The target was a PIN domain nuclease from Bacteroidota, a component of a toxin-antitoxin system.

Target sequence: MDLLLDTHALIWFLEGDASLSETARKAIENIVNKKYISIISFYEIAIKLKTGKLKLRQPLNNYFQSALSYDIVVLPINEKYLSEYDNIPLFPVHKDPFDRLIIATAVVEKLEIITIDEKFSNYHELVSIVW

Starting antibody Fv, numbered sequentially along each chain: VH: EVQLVQSGAEVKKPGASVKVSCKASGYTFTSYNMHWVRQAPGQGLEWIGGILIAIGDTYYRRKFQGRVTMTADTSTSTVYMELSSLRSEDTAVYYCARDLSRLNFEFGPFEYWGQGTLVTVSS VL: DVQVTQSPSSLSASVGDRVTITCRSSQSLSTPGLPESLSWYLHKPGKAPQLLIYDADERESGVPDRFSGSGSGTDFTLTISSLQPEDFATYYCLQDRDAVFTFGQGTKVEIK

Structure prediction before any mutation:
Amino acid sequence: MDLLLDTHALIWFLEGDASLSETARKAIENIVNKKYISIISFYEIAIKLKTGKLKLRQPLNNYFQSALSYDIVVLPINEKYLSEYDNIPLFPVHKDPFDRLIIATAVVEKLEIITIDEKFSNYHELVSIVW
Amino acid sequence: EVQLVQSGAEVKKPGASVKVSCKASGYTFTSYNMHWVRQAPGQGLEWIGGILIAIGDTYYRRKFQGRVTMTADTSTSTVYMELSSLRSEDTAVYYCARDLSRLNFEFGPFEYWGQGTLVTVSS
Amino acid sequence: DVQVTQSPSSLSASVGDRVTITCRSSQSLSTPGLPESLSWYLHKPGKAPQLLIYDADERESGVPDRFSGSGSGTDFTLTISSLQPEDFATYYCLQDRDAVFTFGQGTKVEIK
């Protein structure tokens, strides 16, 4: 099973936070599963830190290094993801560009998305959700 | 069911302190943040501050800095707000409100609210 | 601090009316890549406030379809498409840019 974590799932996993579901935690901890995070998730975190909307216990770089220590591969933005973005339906109730790029990434790379966000269910024909 | 149950009404003299409690149930207490908002008679809503439950950090509106202390007791799932050096203009209904944020280190708008606690400051 | 000003301060309306309330911010509530930092609340005397709209246009779970939010930057609108008896209340906008929370002064929606 190849997994793409969303921003919340990544932070919860790295912090050992109980908000991460047991199913998601087990999937991420299973060493046979390949685990990925988009660099766009770190960009989202950086923006929120700058605006004060997010506080972390440690500097952002420590979270980046922690992800690497768990063999979570950081995916750069690829032109294929941007091209696929155009194929993803627009829903009035879901317009977050970070989430839409995560969906596009998961489609191109054939990844299952780890997320609690109910709005990802609008894309059930394109991606599978683990939670 | 998410519930926030606050302590009862208080009557205080100017210069005293008041400590209002907010007991949470129906969710994982440390996964969300708590805010305090008040409404003085004839006035609108006013944010006082908040507490990041998981790490214990507090952040207060500047006008309350030095007079307000927010604490949490994870063993009872209860948040407290203490306001000192009370003045007549502190007469208000005080609400606790749970943050909408799904990330317990992220600030967001106020999804669930307590029933309110009337604090009356009179000489 | 970012200030928000609501308009009107009060209005009178009948059941079935379309109601529009505006909220103007002293600074832009937009951050590139993030949702707009504005939410709307309903408040009735003797009851706790209720979240209606967050991120400018996202309806909270359980909030009826007649409530909608719109706007960006400094100008935001709450619309009630067909006013119901339970909608007579005071409405507040809240800005949370930079994690500093500021309410508007409120808009009282009265029957008639």
């Amino acid at each position: 099973m190849d997994l793409l974590l969303d921003t919340h799932a990544l932070i919860w996993f790295l912090e050992g936070d109980a908000s991460l579901s047991e199913t998601a935690r087990k999937a991420i901890e299973n060493i046979v599963n390949k685990k990925y995070i988009s660099i766009i998730s770190f960009y989202e975190i950086a923006i929120k830190l700058k605006t004060g909307k997010l506080k972390l216990r440690q500097p952002l770089n420590n979270y980046f290094q922690s992800a690497l220590s768990y063999d979570i591969v950081v995916l750069p933005i690829n032109e294929k993801y941007l091209s696929e973005y155009d194929n993803i339906p627009l829903f009035p109730v879901h317009k977050d560009p970070f989430d839409r790029l995560i969906i596009a990434t998961a489609v191109v790379e054939k990844l299952e998305i780890i997320t609690i966000d109910e709005k990802f269910s609008n894309y059930h024909e394109l991606v599978s959700i683990v939670w | 069911e998410v519930q926030l149950v606050q302590s009862g009404a208080e009557v205080k003299k100017p210069g005293a302190s008041v400590k209002v409690s907010c007991k949470a149930s129906g969710y994982t207490f440390t996964s969300y943040n708590m805010h305090w908002v008040r409404q003085a008679p004839g006035q609108g809503l006013e944010w006082i501050g908040g507490i990041l439950i998981a790490i214990g950090d507090t952040y207060y509106r500047r006008k309350f800095q030095g007079r307000v202390t927010m604490t949490a007791d994870t063993s009872t799932s209860t948040v407290y707000m203490e306001l000192s050096s009370l003045r007549s203009e502190d007469t208000a209904v005080y609400y606790c409100a749970r943050d909408l944020s799904r990330l317990n280190f992220e600030f967001g708008p106020f999804e669930y609210w307590g029933q309110g606690t009337l604090v009356t400051v009179s000489s | 601090d970012v200030q928000v000003t609501q308009s009107p301060s009060s209005l009178s309306a009948s059941v079935g009316d379309r109601v529009t309330i505006t909220c103007r911010s002293s600074q832009s509530l937009s951050t590139p890549g993030l949702p707009e930092s504005l939410s709307w609340y309903l408040h009735k005397p003797g009851k706790a406030p209720q979240l209606l709209i967050y991120d400018a246009d996202e309806r909270e779970s359980g909030v009826p379809d007649r409530f909608s939010g719109s706007g960006s930057g400094t100008d935001f609108t709450l619309t009630i498409s067909s006013l119901q008896p339970e909608d007579f209340a005071t409405y507040y906008c809240l800005q949370d840019r930079d994690a500093v929370f500021t309410f508007g002064q409120g808009t009282k929606v009265e029957i008639k």

All structures and outcomes described here were predicted by a structural model and, though plausible, have not been verified by experiment.

## Light D96E

The first candidate, light D96E in CDR-L3, was predicted to bind more weakly than the starting design. Light Asp96 had formed a salt bridge with target Lys53. Glutamate keeps the charge but adds a methylene, so the extra length may have suited that pairing poorly. The mutant complex could not be modelled reliably, which left this explanation uncertain.

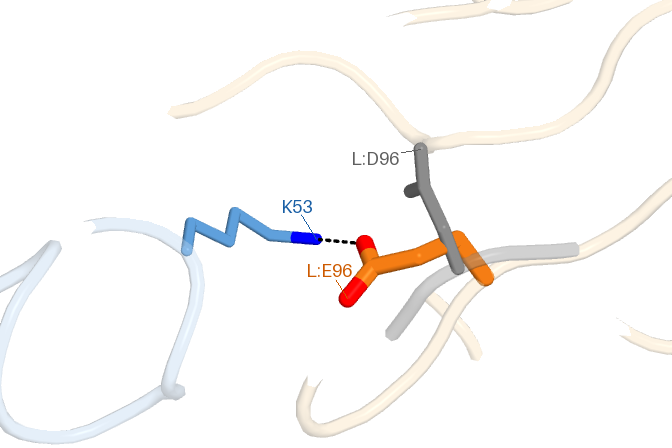
Light D96E beside target Lys53, with the old side chain in gray, the new one in orange and the target in blue. Only one of the repeated predictions is pictured each time, with dashes for its possible hydrogen bonds; only those that persist from model to model count as bonds in the text.

## Heavy L52T

Heavy L52T, in CDR-H2, left predicted binding about the same. Heavy Leu52 had rested against target Lys55, whereas the smaller, more polar threonine found no consistent partner. That contact apparently contributed little, and the starting design remained the running best.

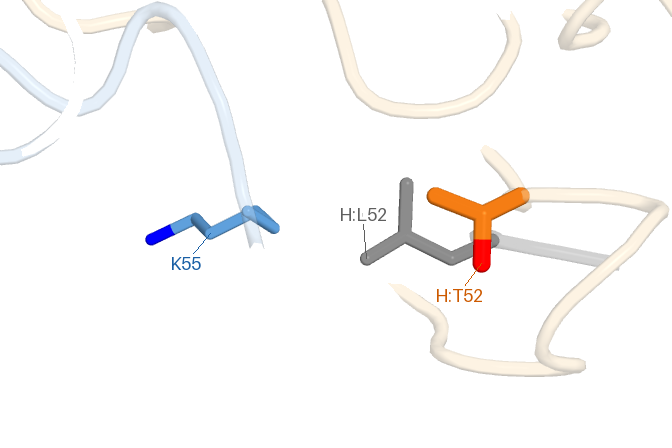
Heavy L52T with target Lys55.

## Light Y54D

With the framework mutation light Y54D, the modelled interface neither improved nor deteriorated. Light Tyr54 had only grazed target Lys119, and aspartate, despite its complementary charge, made no lasting contact. Elsewhere, heavy Phe105 gained packing against target His8 and Trp12 without evident benefit. The mutation was not kept.

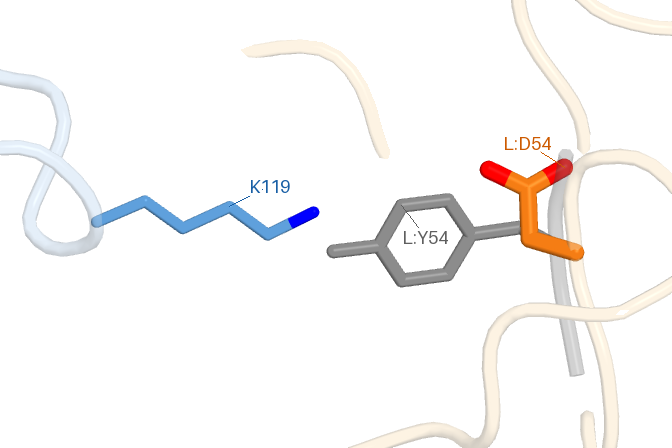
Light Y54D with target Lys119.

## Light L34D

Light L34D, in CDR-L1, was predicted to impair binding and was set aside. Light Leu34 had lain against Ile47 and Lys48 on a target helix, and the mutant could not be placed on the target with confidence. The leucine probably covered the isoleucine and the hydrocarbon stem of the lysine, a surface where a carboxylate would be costly to desolvate even with a positive charge nearby.

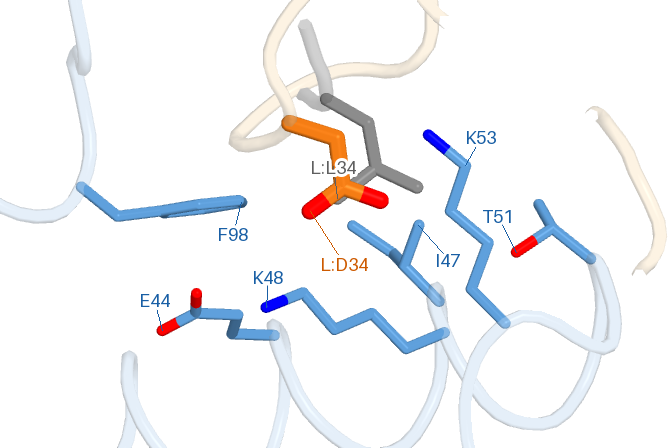
Light L34D among target Glu44, Ile47, Lys48, Thr51, Lys53 and Phe98.

## Light S37Y

Another CDR-L1 mutation, light S37Y, brought no appreciable change in predicted binding. Light Ser37 had hydrogen-bonded to target Lys53; tyrosine instead leaned on that lysine and hydrogen-bonded to target Thr51. Heavy Tyr59, Asn104 and Phe105 gained contacts with target Lys55, Ser19 and His8, respectively, while light Glu58 lost its salt bridge to target Lys119. These exchanges seemed to balance, and the starting design was retained.

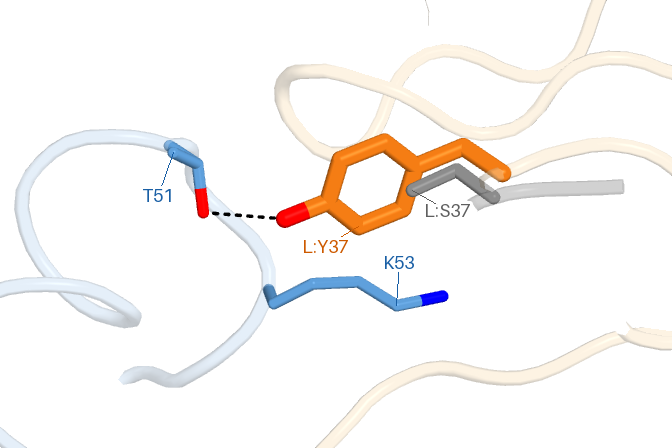
Light S37Y with target Thr51 and Lys53.

## Heavy I55Y

The candidate carrying heavy I55Y, in CDR-H2, was predicted to bind more tightly and became the running best. Heavy Ile55 had packed against target Arg57. Tyrosine preserved that contact and added a hydrogen bond to Asp17 in a target loop. Its chemistry suits both partners, offering a flat ring to the arginine and a hydroxyl donor to the carboxylate.

The contacts gained and lost elsewhere were the same as with light S37Y, where they had accompanied no net change. The tyrosine's own interactions were therefore the likelier source of the gain.

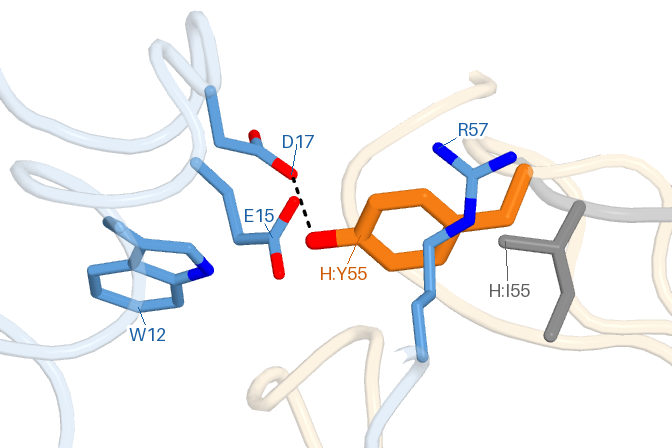
Heavy I55Y with target Trp12, Glu15, Asp17 and Arg57.

## Heavy L103I

Heavy L103I, in CDR-H3, produced a large predicted gain and was carried forward with heavy I55Y. Leucine and isoleucine both packed against the helical target residues His8 and Trp12, so the contact changes lay elsewhere. Heavy Glu106 shifted its packing from target Lys48 to Lys53, light Leu34 also reached that Lys53, and light Asp98 gained a main-chain hydrogen bond with target Thr51.

Isoleucine branches closer to the backbone, and may have fitted the helix better or steadied the CDR loop. The contacts alone did not explain the size of the effect.

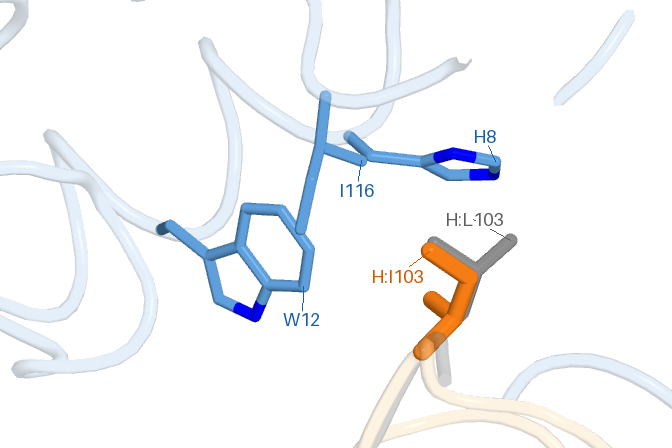
Heavy L103I with target His8, Trp12 and Ile116.

## Light D98F

When light D98F was added in CDR-L3, the modelled interface improved, and this candidate became the running best. The backbone of light Asp98 had hydrogen-bonded to that of target Thr51, whereas phenylalanine merely brushed the threonine. Light Arg97 now packed against target Thr51, while light Leu34 and Ala99 lost their packing against target Lys53 and Gly52, respectively.

Since the phenylalanine made so little contact, the benefit may have come from a resettling of the loop or from removal of the charge.

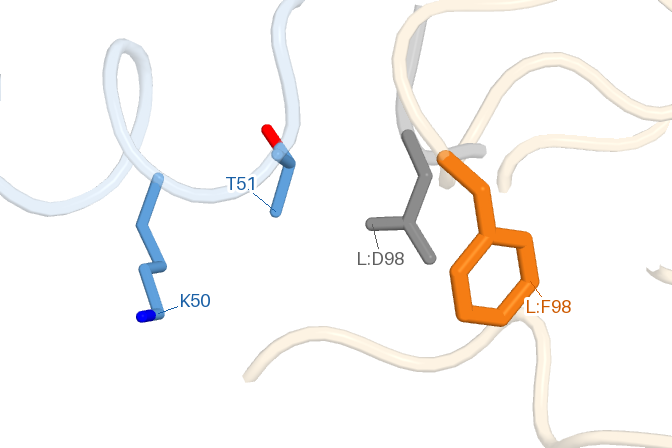
Light D98F with target Lys50 and Thr51.

## Heavy E106K

Heavy E106K, in CDR-H3, was predicted to weaken binding greatly and was discarded. Heavy Glu106 had formed a salt bridge with target Lys48 and a hydrogen bond with target His8, while lying against target Lys53 and Leu54. No trustworthy arrangement of the mutant complex emerged. Reversing the charge presumably turned attraction into repulsion beside the two target lysines.

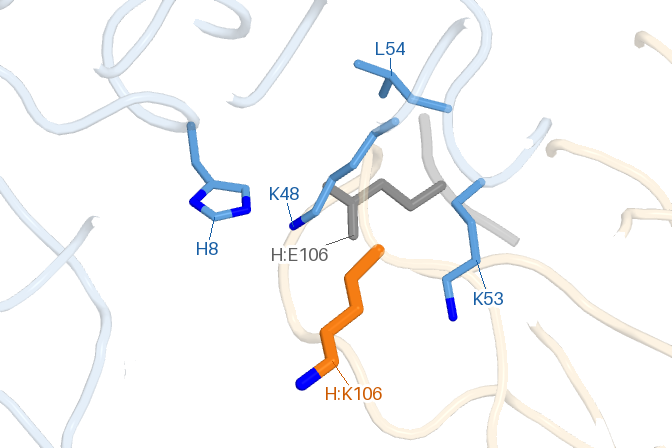
Heavy E106K with target His8, Lys48, Lys53 and Leu54.

## Heavy D57I

For heavy D57I, in CDR-H2, the result was a predicted loss, and the running best stood. Heavy Asp57 had made a salt bridge with target Arg57; isoleucine only skimmed the target loop at Lys55, Leu56 and Arg57. Heavy Glu106 also moved its packing back from target Lys53 to Lys48, and light Arg97 lost contact with target Thr51. Glancing hydrophobic contact appeared to be a poor substitute for the charge pair.

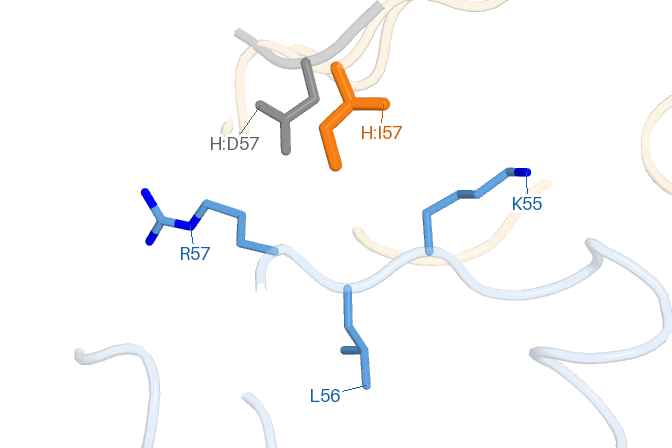
Heavy D57I with target Lys55, Leu56 and Arg57.

## Heavy R102D

With heavy R102D, in CDR-H3, the modelled interface deteriorated sharply, so the arginine stayed. In the running best, heavy Arg102 packed against target Ile116, hydrogen-bonded to its backbone and formed a salt bridge with target Glu118. Aspartate managed only a marginal contact with target Trp12. It probably lacked the reach for the old packing, and its charge was ill suited to a patch bearing target Asp117 and Glu118.

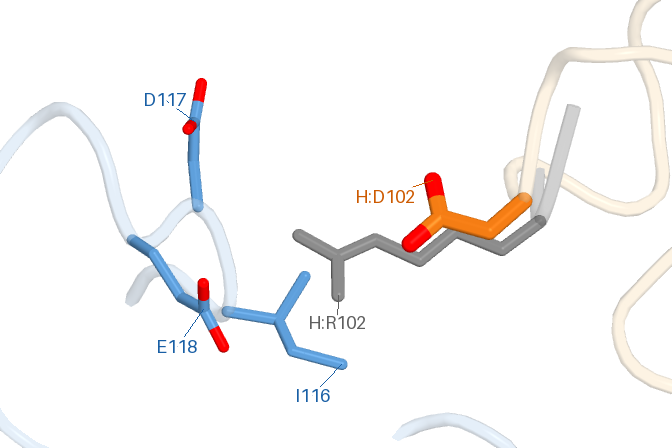
Heavy R102D with target Ile116, Asp117 and Glu118.

## Heavy I103L

Heavy I103L, which restored the original CDR-H3 leucine, was predicted to impair binding. Both isomers again packed against target His8 and Trp12. Light Phe98 gained a backbone hydrogen bond with target Thr51 and light Ala99 regained contact with target Gly52, but light Arg97 no longer rested on the threonine. The preference for isoleucine thus held with or without light D98F, plausibly as a matter of shape, and heavy Ile103 was kept.

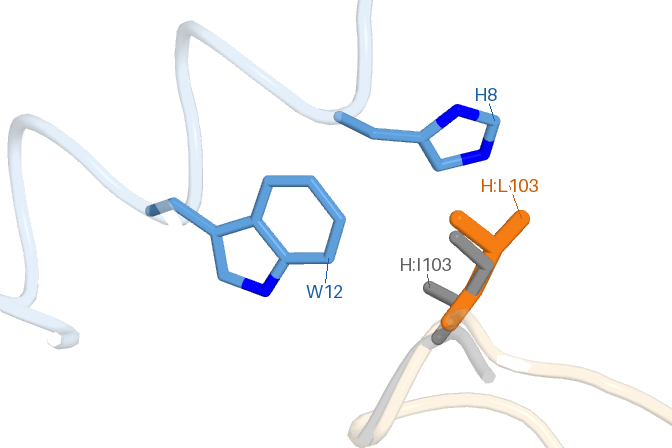
Heavy I103L with target His8 and Trp12.

## Light D57M

Light D57M, in CDR-L2, made little difference to predicted binding and was not adopted. The salt bridge from light Asp57 to target Lys95 gave way to a faint methionine contact. Light Glu58 also paired with that lysine in the running best, which may have made the aspartate dispensable.

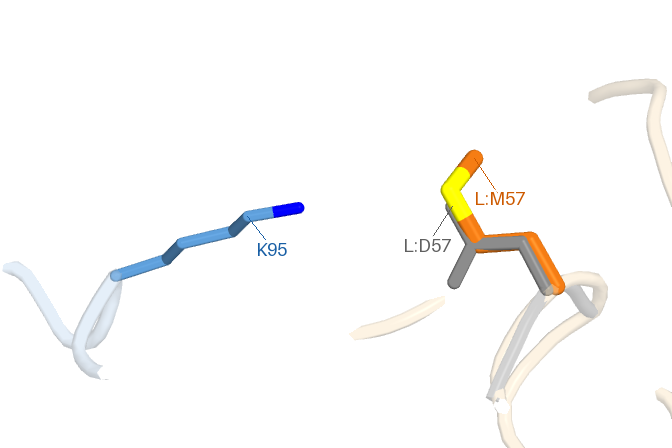
Light D57M with target Lys95.

## Light P32F

The candidate with light P32F, in CDR-L1, was predicted to bind about as well as the running best and did not replace it. Light Pro32 had scarcely reached target Ile47, while phenylalanine packed against target Tyr43. The aromatic contact may have been too peripheral to matter, or offset by the loss of proline's rigidity.

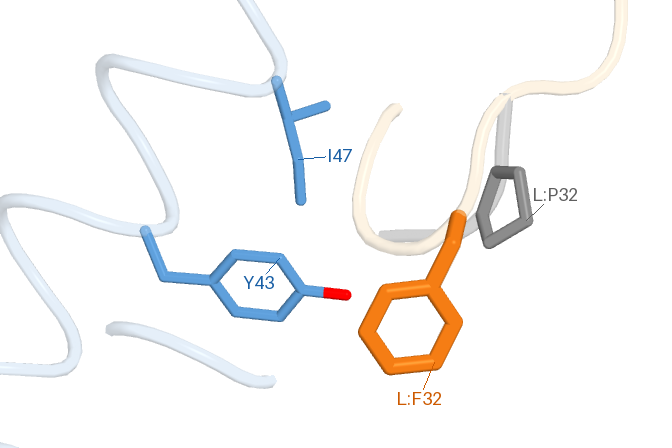
Light P32F with target Tyr43 and Ile47.

## The resulting design

The best candidate overall combined heavy I55Y/L103I with light D98F. Its interface was modelled with confidence, and it was predicted to bind far more tightly than the starting design.

Final sequence: VH: EVQLVQSGAEVKKPGASVKVSCKASGYTFTSYNMHWVRQAPGQGLEWIGGILIAYGDTYYRRKFQGRVTMTADTSTSTVYMELSSLRSEDTAVYYCARDLSRINFEFGPFEYWGQGTLVTVSS VL: DVQVTQSPSSLSASVGDRVTITCRSSQSLSTPGLPESLSWYLHKPGKAPQLLIYDADERESGVPDRFSGSGSGTDFTLTISSLQPEDFATYYCLQDRFAVFTFGQGTKVEIK

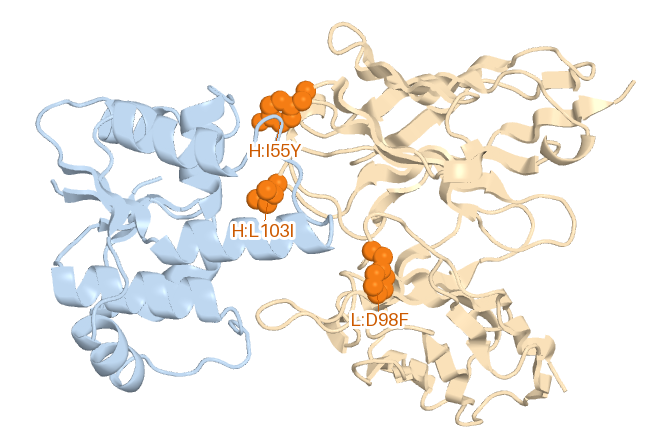
The whole final complex, with the target in pale blue, the binder in pale orange and the side chains of heavy I55Y/L103I and light D98F as orange spheres.

The predictions favored an interface centered on CDR-H3, with charges matched to each patch: heavy Arg102 for target Ile116 and Glu118, and heavy Glu106 for target His8 and Lys48. Between them, isoleucine was preferred to leucine at heavy position 103, against target His8 and Trp12. Heavy Asn104 hydrogen-bonded to target Trp12, Asp17 and Ser19, and heavy Phe105 and Phe107 paired with the target backbone at Lys55 and Lys53, although none of these three was varied.

Around this core, the model favored tyrosine at heavy position 55 to span target Asp17 and Arg57, and aspartate at heavy position 57 to pair with the same arginine. On the light chain it favored hydrophobic Leu34 against the target helix, the short carboxylate of Asp96 for target Lys53, and phenylalanine over aspartate at position 98.

The changes to avoid were, above all, charge reversals at heavy positions 102 and 106, followed by a charge at light position 34, a longer acid at light position 96 and a hydrophobic replacement for heavy Asp57. Extra aromatic contacts from light positions 32 and 37 offered no predicted advantage.